The target is a RICIN domain-containing protein from an unclassified Streptomyces, and the sequence used may be a single domain of it.

Target sequence: MNARRAALHGVAAMSLLTATTLLQAGPSHALGQPSQTIQNRGNQLCMDLKSYDEHTAVTMYRCTDNASAKWRWQADGSIQNVGGDLCMDVRRYAEFTPVTTYRCNDRDSSKWDLLADGTIHNRGVNMCMDLTSYDEHTPVTLARCTTHDSAKWSRG

Starting design, an 86-residue minibinder: NDDDEDRRNARLIQALIDEFSVLANAAIDGGDERALQAILRAFRERVNAMPGGRAAWVQEVADYFIAYFRLQFGIARERRRRQQQQ

Predicted complex (target, then binder):
Amino acid sequence: MNARRAALHGVAAMSLLTATTLLQAGPSHALGQPSQTIQNRGNQLCMDLKSYDEHTAVTMYRCTDNASAKWRWQADGSIQNVGGDLCMDVRRYAEFTPVTTYRCNDRDSSKWDLLADGTIHNRGVNMCMDLTSYDEHTPVTLARCTTHDSAKWSRG
Amino acid sequence: NDDDEDRRNARLIQALIDEFSVLANAAIDGGDERALQAILRAFRERVNAMPGGRAAWVQEVADYFIAYFRLQFGIARERRRRQQQQ
Repeated sequence: MNARRAALHGVAAMSLLTATTLLQAGPSHALGQPSQTIQNRGNQLCMDLKSYDEHTAVTMYRCTDNASAKWRWQADGSIQNVGGDLCMDVRRYAEFTPVTTYRCNDRDSSKWDLLADGTIHNRGVNMCMDLTSYDEHTPVTLARCTTHDSAKWSRG
Repeated sequence: NDDDEDRRNARLIQALIDEFSVLANAAIDGGDERALQAILRAFRERVNAMPGGRAAWVQEVADYFIAYFRLQFGIARERRRRQQQQ
């Protein structure tokens, strides 16, 4: 038998107060955002940067603890690289445009939503991140959103 | 200006992508590699003929289109092979 039933009888009122307290603990989104890998479900590789220069393609590599492979999902929808402080962006709203880094800004081209189905949607064009190859070093690109494993991602 | 030209050319290549994606997906569903290869060649020819088709970024988009459908064909073929072995 689980401890939840005992907690409900003696602790339920305190749990309700704790839930209210959790609503009070909204620190700055930037301060509370963990750094995470972004792994493709089709090939199990992770998004990485080979350079911290602007317009560097986000490419697939083995999953590491390197800052180049770590990303912060910001409350404004930006995805910021830990190592280089640049954000994921697309320079054009056509399918198969590579996802590249750019200075973090307010443009919809650099804003993304991770959905429950594992797809990552661009706010500017409503296309998804996908892969054109399962090889290491392949760039992440825009594509129409599909159910393919190549279009599905997990944070780690 | 260059921004207007890029937006026009993005719309133009997207229209080609839309047209050829229908054909490429049908070839993948049918397991027809020869048809897929012909479709991908025809796509490249159309991109080369479009306004702005020589631009490096347009050619890069075309390269990724071609690579994407080759990837998806290979995945679909492997899935069929595994299902036939079950």

Every structure and every effect reported here comes from computational prediction, not from measurement.

The binder rests on the target with helices 1 and 3, mostly against loops. On helix 1, D6 and D18 form salt bridges with target R92 and R144, and Q14 hydrogen-bonds to target E95. Binder I17 joins V61, Y64, F65 and Y68 of helix 3 around target F96. Farther along, L71, Q72 and I75 reach target T132 to Y134, H148 and S150. Each design is compared with its parent, the best design so far.

## Design 1: A55V

Binder A55 lies in a loop, without lasting target contact. A55V is evaluated, and the result is predicted to bind about as tightly as the parent. Valine does not engage the target either, which probably explains the tie. The parent stays.

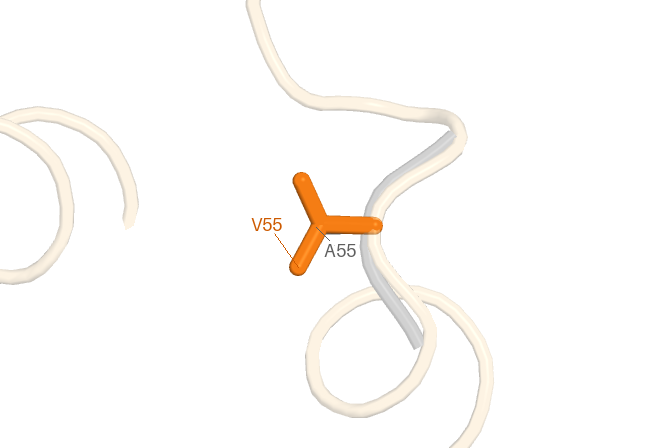
A55V, with no target residue close enough to draw; close-ups show old side chains gray, new ones orange and target residues blue. Dashes in these pictures mark polar contacts in a single prediction; some don't hold up in repeat predictions, and the text doesn't count them.

## Design 2: Q14M, E60D, Y68F

Binder Q14 hydrogen-bonds to the backbone and side chain of target E95, E60 touches target P98, and Y68 lies against target F96 and T132. Predicted verdict on this variant: a greatly impaired binder, not kept. M14 touches target A94, E95 and M127 without hydrogen bonds, the shorter D60 loses contact, and F68 keeps both neighbours. Lost polar bonds may contribute, but the three effects are entangled.

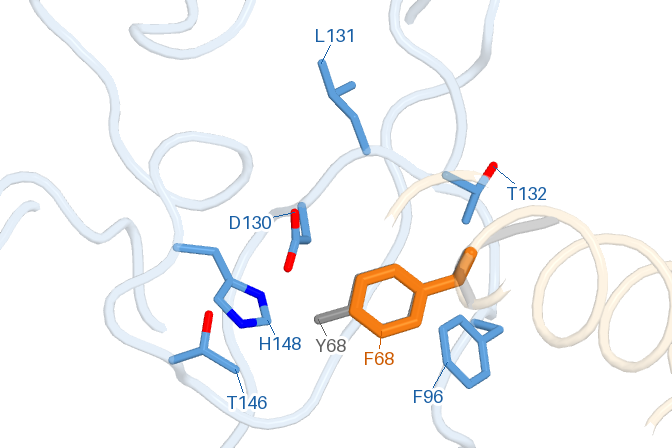
Y68F with target F96, D130, T132 and H148.

## Design 3: F65N

Binder F65, on helix 3, presses against target F96. The F65N substitution sharply reduces predicted affinity and is dropped. The binder can no longer be placed reliably, suggesting that a small polar amide cannot replace this hydrophobic ring.

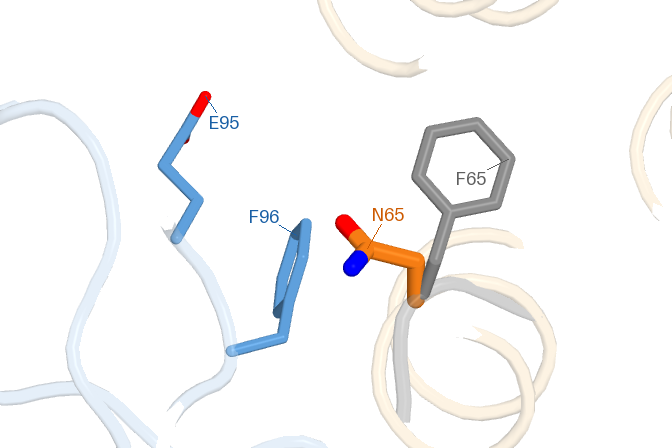
F65N laid onto the parent's pose, with target E95 and F96.

## Design 4: A10G, D18I, F65Y

Binder A10 grazes target A94, D18 pairs with target R144 near the like-charged E95, and F65 meets target F96. Evaluated together, the mutations give a far looser predicted binder, and the parent stays. The pose changes, putting G10, I18 and Y65 by target K50, H55 and P98, respectively. The lost salt bridge, a helix-weakening glycine or the added hydroxyl could each contribute.

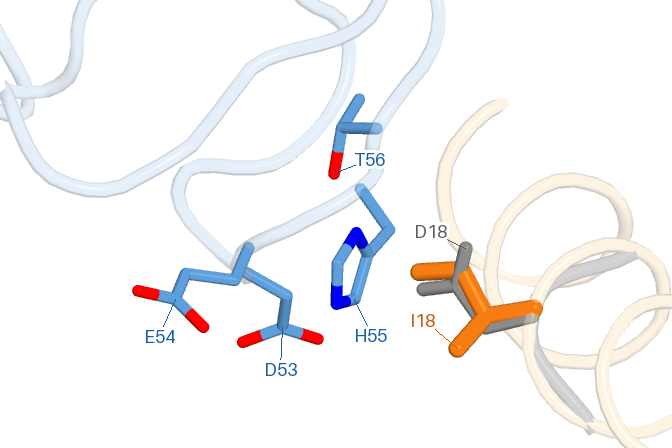
D18I, with the parent laid onto the new pose, beside target D53 to T56.

## Design 5: Y68F

This mutation removes only the hydroxyl of binder Y68, which contacts target F96 and T132. Predicted verdict: an impaired binder, not kept. The ring retains both contacts, but binder Q72 loses its hydrogen bond to target S150. The hydroxyl seems useful, although the contacts do not show why.

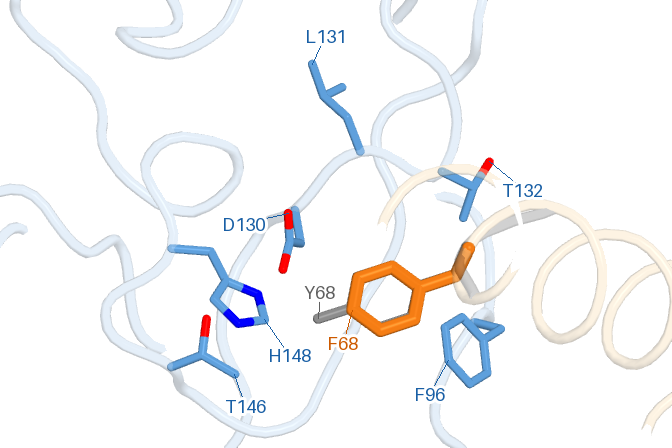
Y68F among target F96, D130, T132 and H148.

## Design 6: L71M

Binder L71, on helix 3, lies along target T132, S133 and Y134. The L71M substitution enhances predicted affinity, and this design becomes the parent. M71 touches target T132 and S133, while binder Q72 loses its bond to target S150 and binder I75 eases off target Y134. These losses do not explain the gain; perhaps flexible methionine fits the loop more easily.

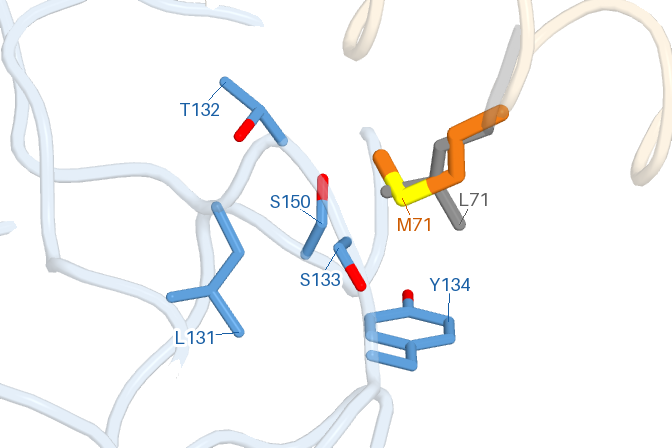
L71M with target L131 to Y134 and S150.

## Design 7: I17Y, Y64L, I75F

Binder I17 touches target E95 and F96, Y64 spans target F96, P98, T132, P139 and T141, and I75 skims target Y134. With all three mutated, the design is predicted to bind far more loosely and is set aside. Y17 gains a hydrogen bond to the target E95 backbone and F75 settles on target Y134, but L64 loses target P139 and T141. The cost may lie in that loss or in accommodating larger rings.

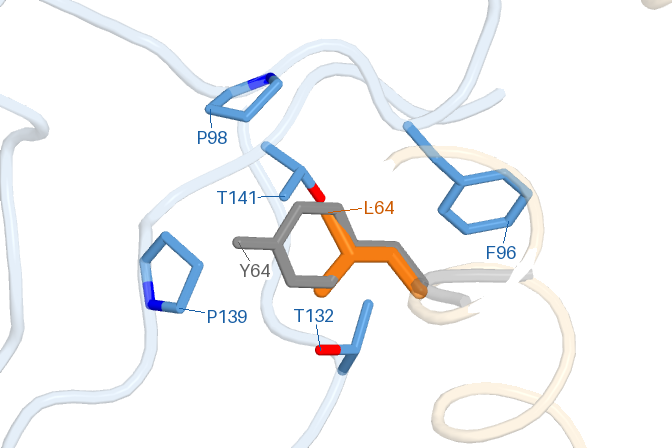
Y64L with target F96, P98, T132, P139 and T141.

## Design 8: V61I

Binder V61, on helix 3, borders target F96. Predicted verdict on V61I: an equivalent binder, so the parent stays. Isoleucine also reaches target T97, suggesting room for an extra methyl group but little reward for it.

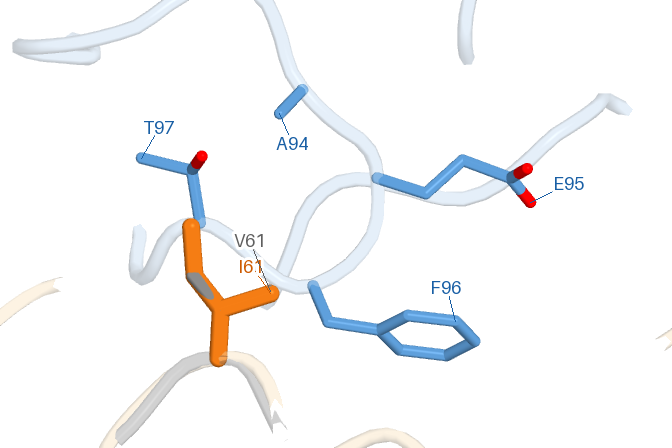
V61I beside target A94 to F96 and T97.

## Design 9: Y64N

The ring of binder Y64 covers target F96, P98, T132, P139 and T141. The Y64N substitution enhances computed affinity and joins L71M in the parent. N64 gives up both prolines, keeps the other neighbours and hydrogen-bonds to the backbone of target F96. That bond, made by neither tyrosine nor leucine here, plausibly outweighs the lost packing.

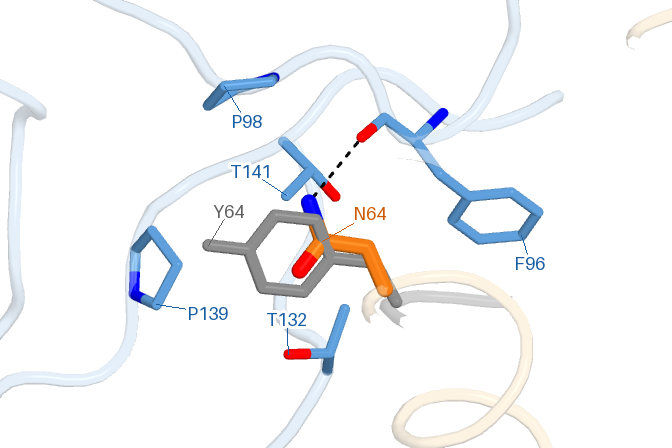
Y64N with target F96, P98, T132, P139 and T141.

## Design 10: A10E

Binder A10, on helix 1, only brushes target A94. A10E is evaluated, and modelled binding is about as tight as the parent's, so it is not adopted. E10 lies along target R92, Y93 and A94 and hydrogen-bonds to the Y93 backbone. The cost of stripping water from glutamate may offset these contacts.

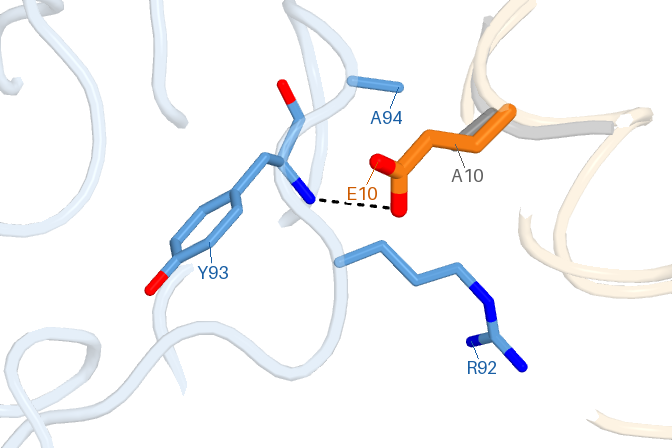
A10E with target R92, Y93 and A94.

## Design 11: D6N, A10E, V61I

Binder D6 pairs with target R92, A10 grazes target A94, and V61 touches target F96. Predicted verdict: an equivalent binder, leaving the parent unchanged. N6 gives up the salt bridge and N64 loses target T141, while E10 bonds to the target Y93 backbone and I61 adds target T97. Either the salt bridge matters little or the gains compensate.

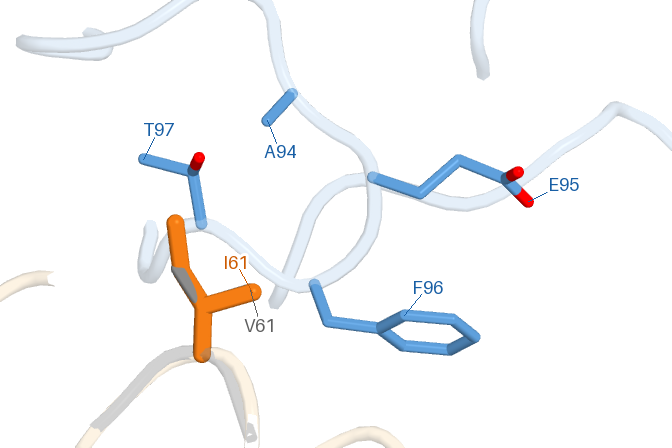
V61I with target A94, E95, F96 and T97.

## Design 12: W57E, F65L, A67G

On binder helix 3, W57 leans on target R92, F65 meets target F96, and A67 skims target T132. These substitutions greatly reduce predicted affinity and are dropped. E57 makes no lasting contact despite a charge complementary to arginine, while L65 and G67 keep the old partners. Losing two aromatic rings and adding a helical glycine are all plausible causes.

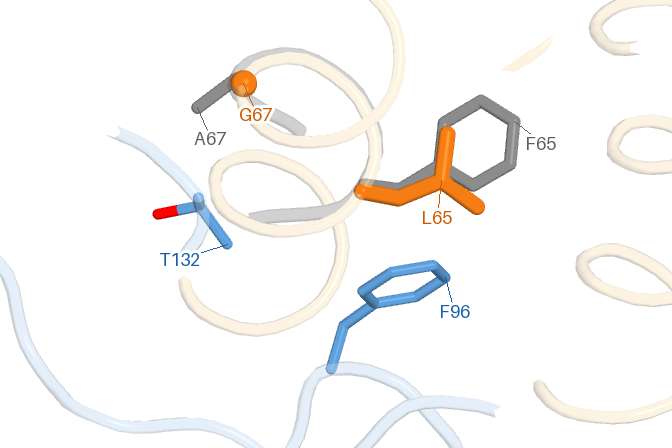
F65L and A67G with target F96 and T132.

## Design 13: D6E, V61A, A67G

Binder D6 pairs with target R92, V61 borders target F96, and A67 lightly touches target T132. The combination is evaluated as a looser predicted binder, and the parent stays. E6 preserves the salt bridge and Q72 regains its bond to target S150, but A61 only grazes target E95 and F96. Thinner packing there, or a helix loosened by G67, may be responsible.

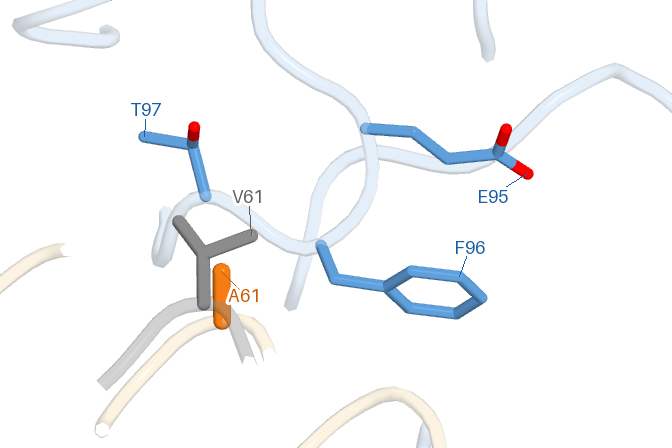
V61A with target E95, F96 and T97.

## Design 14: F65E

This mutation puts a carboxylate where binder F65 contacts target F96. Predicted verdict: a severely impaired binder, not kept. As with F65N, no dependable pose emerges, which suggests that this position needs a hydrophobic side chain.

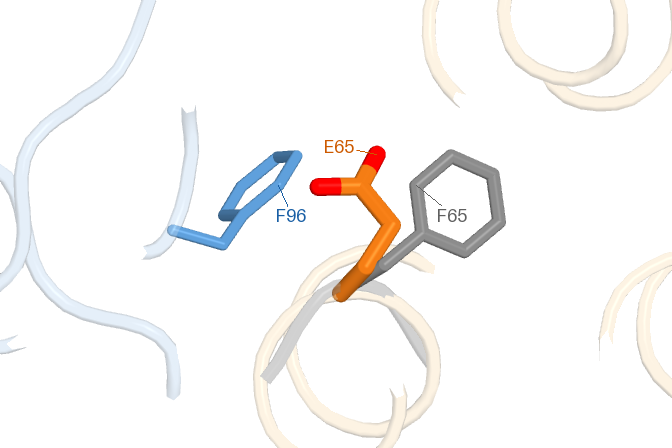
F65E laid onto the parent's pose, with target F96.

## Design 15: A10E, M71F, Q72R

In this parent, binder A10 brushes target A94, M71 lies along target T132 to Y134, and Q72 hydrogen-bonds to target H148. The substitutions enhance predicted affinity, and all three pass into the parent. E10 bonds to the target Y93 backbone, F71 adds target L131 and S150, and R72 touches target H148 without the hydrogen bond. Target T132 now meets binder A67 instead of Y68. Since A10E alone is neutral, the broader reach of F71 is an appealing explanation, but no design isolates it.

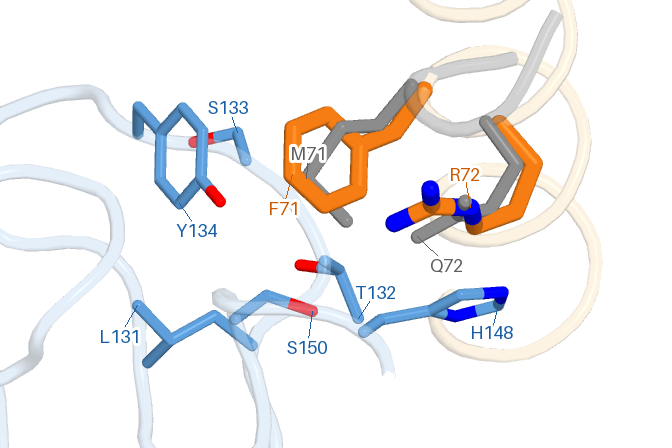
M71F and Q72R with target L131 to Y134, H148 and S150.

## Design 16: E10Q

Binder E10 touches target R92 and Y93 and bonds to the Y93 backbone. E10Q is evaluated, and the result is expected to bind about as tightly as the parent, which stays. Q10 keeps these contacts and adds target A94, so the negative charge appears dispensable.

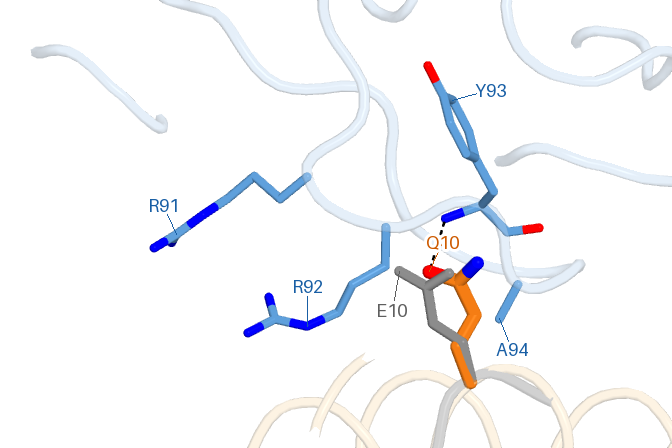
E10Q with target R91, R92, Y93 and A94.

## Design 17: A67M, Y68F, F71I

Binder A67 touches target T132, Y68 meets target F96, and F71 covers target L131 to Y134 and S150. Predicted verdict: a greatly impaired binder, not kept. M67 loses contact, I71 retains only target S133, and binder N64 and R72 let go of target T141 and H148. New packing of F68 on target T132 and Q14 on target E95 evidently does not compensate. Y68F is already harmful alone, and reduced coverage at position 71 probably adds to the loss.

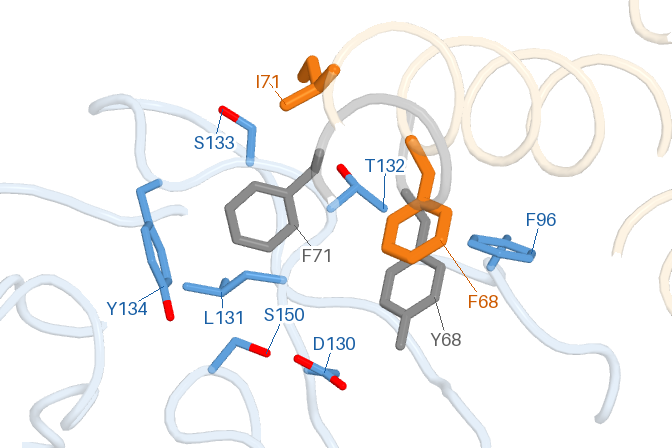
F71I and Y68F with target F96, D130 to Y134 and S150.

## The resulting design

Design 15 is the best overall. It carries A10E, Y64N, L71F (by way of methionine) and Q72R, has a confidently modelled interface, and is predicted to bind far better than the start.

Final sequence: NDDDEDRRNERLIQALIDEFSVLANAAIDGGDERALQAILRAFRERVNAMPGGRAAWVQEVADNFIAYFRFRFGIARERRRRQQQQ

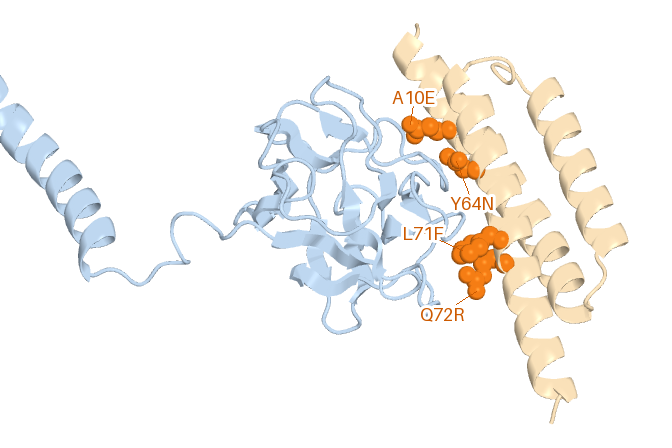
The final complex, target pale blue and binder pale orange, with side chains that differ from the start as orange spheres.

## What this target wants

The predictions favor a hydrophobic cradle for target F96, built from binder I17, V61, F65 and Y68. Position 65 does best as phenylalanine, 68 prefers tyrosine to phenylalanine, and 61 accepts valine or isoleucine. At 64, an asparagine that bonds to the target backbone is favored over tyrosine. Against the target loop from L131 to Y134, binder position 71 prefers methionine to leucine, and phenylalanine does better still in company with E10 and R72.

On helix 1, position 10 tolerates alanine, glutamate or glutamine. The best design keeps Q14 on target E95, D18 on target R144 and helix 3's W57 on target R92, although these are only changed in combinations, all of which fare poorly.

The predictions argue most clearly against asparagine or glutamate at binder position 65 and against removing the Y68 hydroxyl. With less certainty, they also disfavor glycine in the contact helices, alanine at 61 and isoleucine at 71.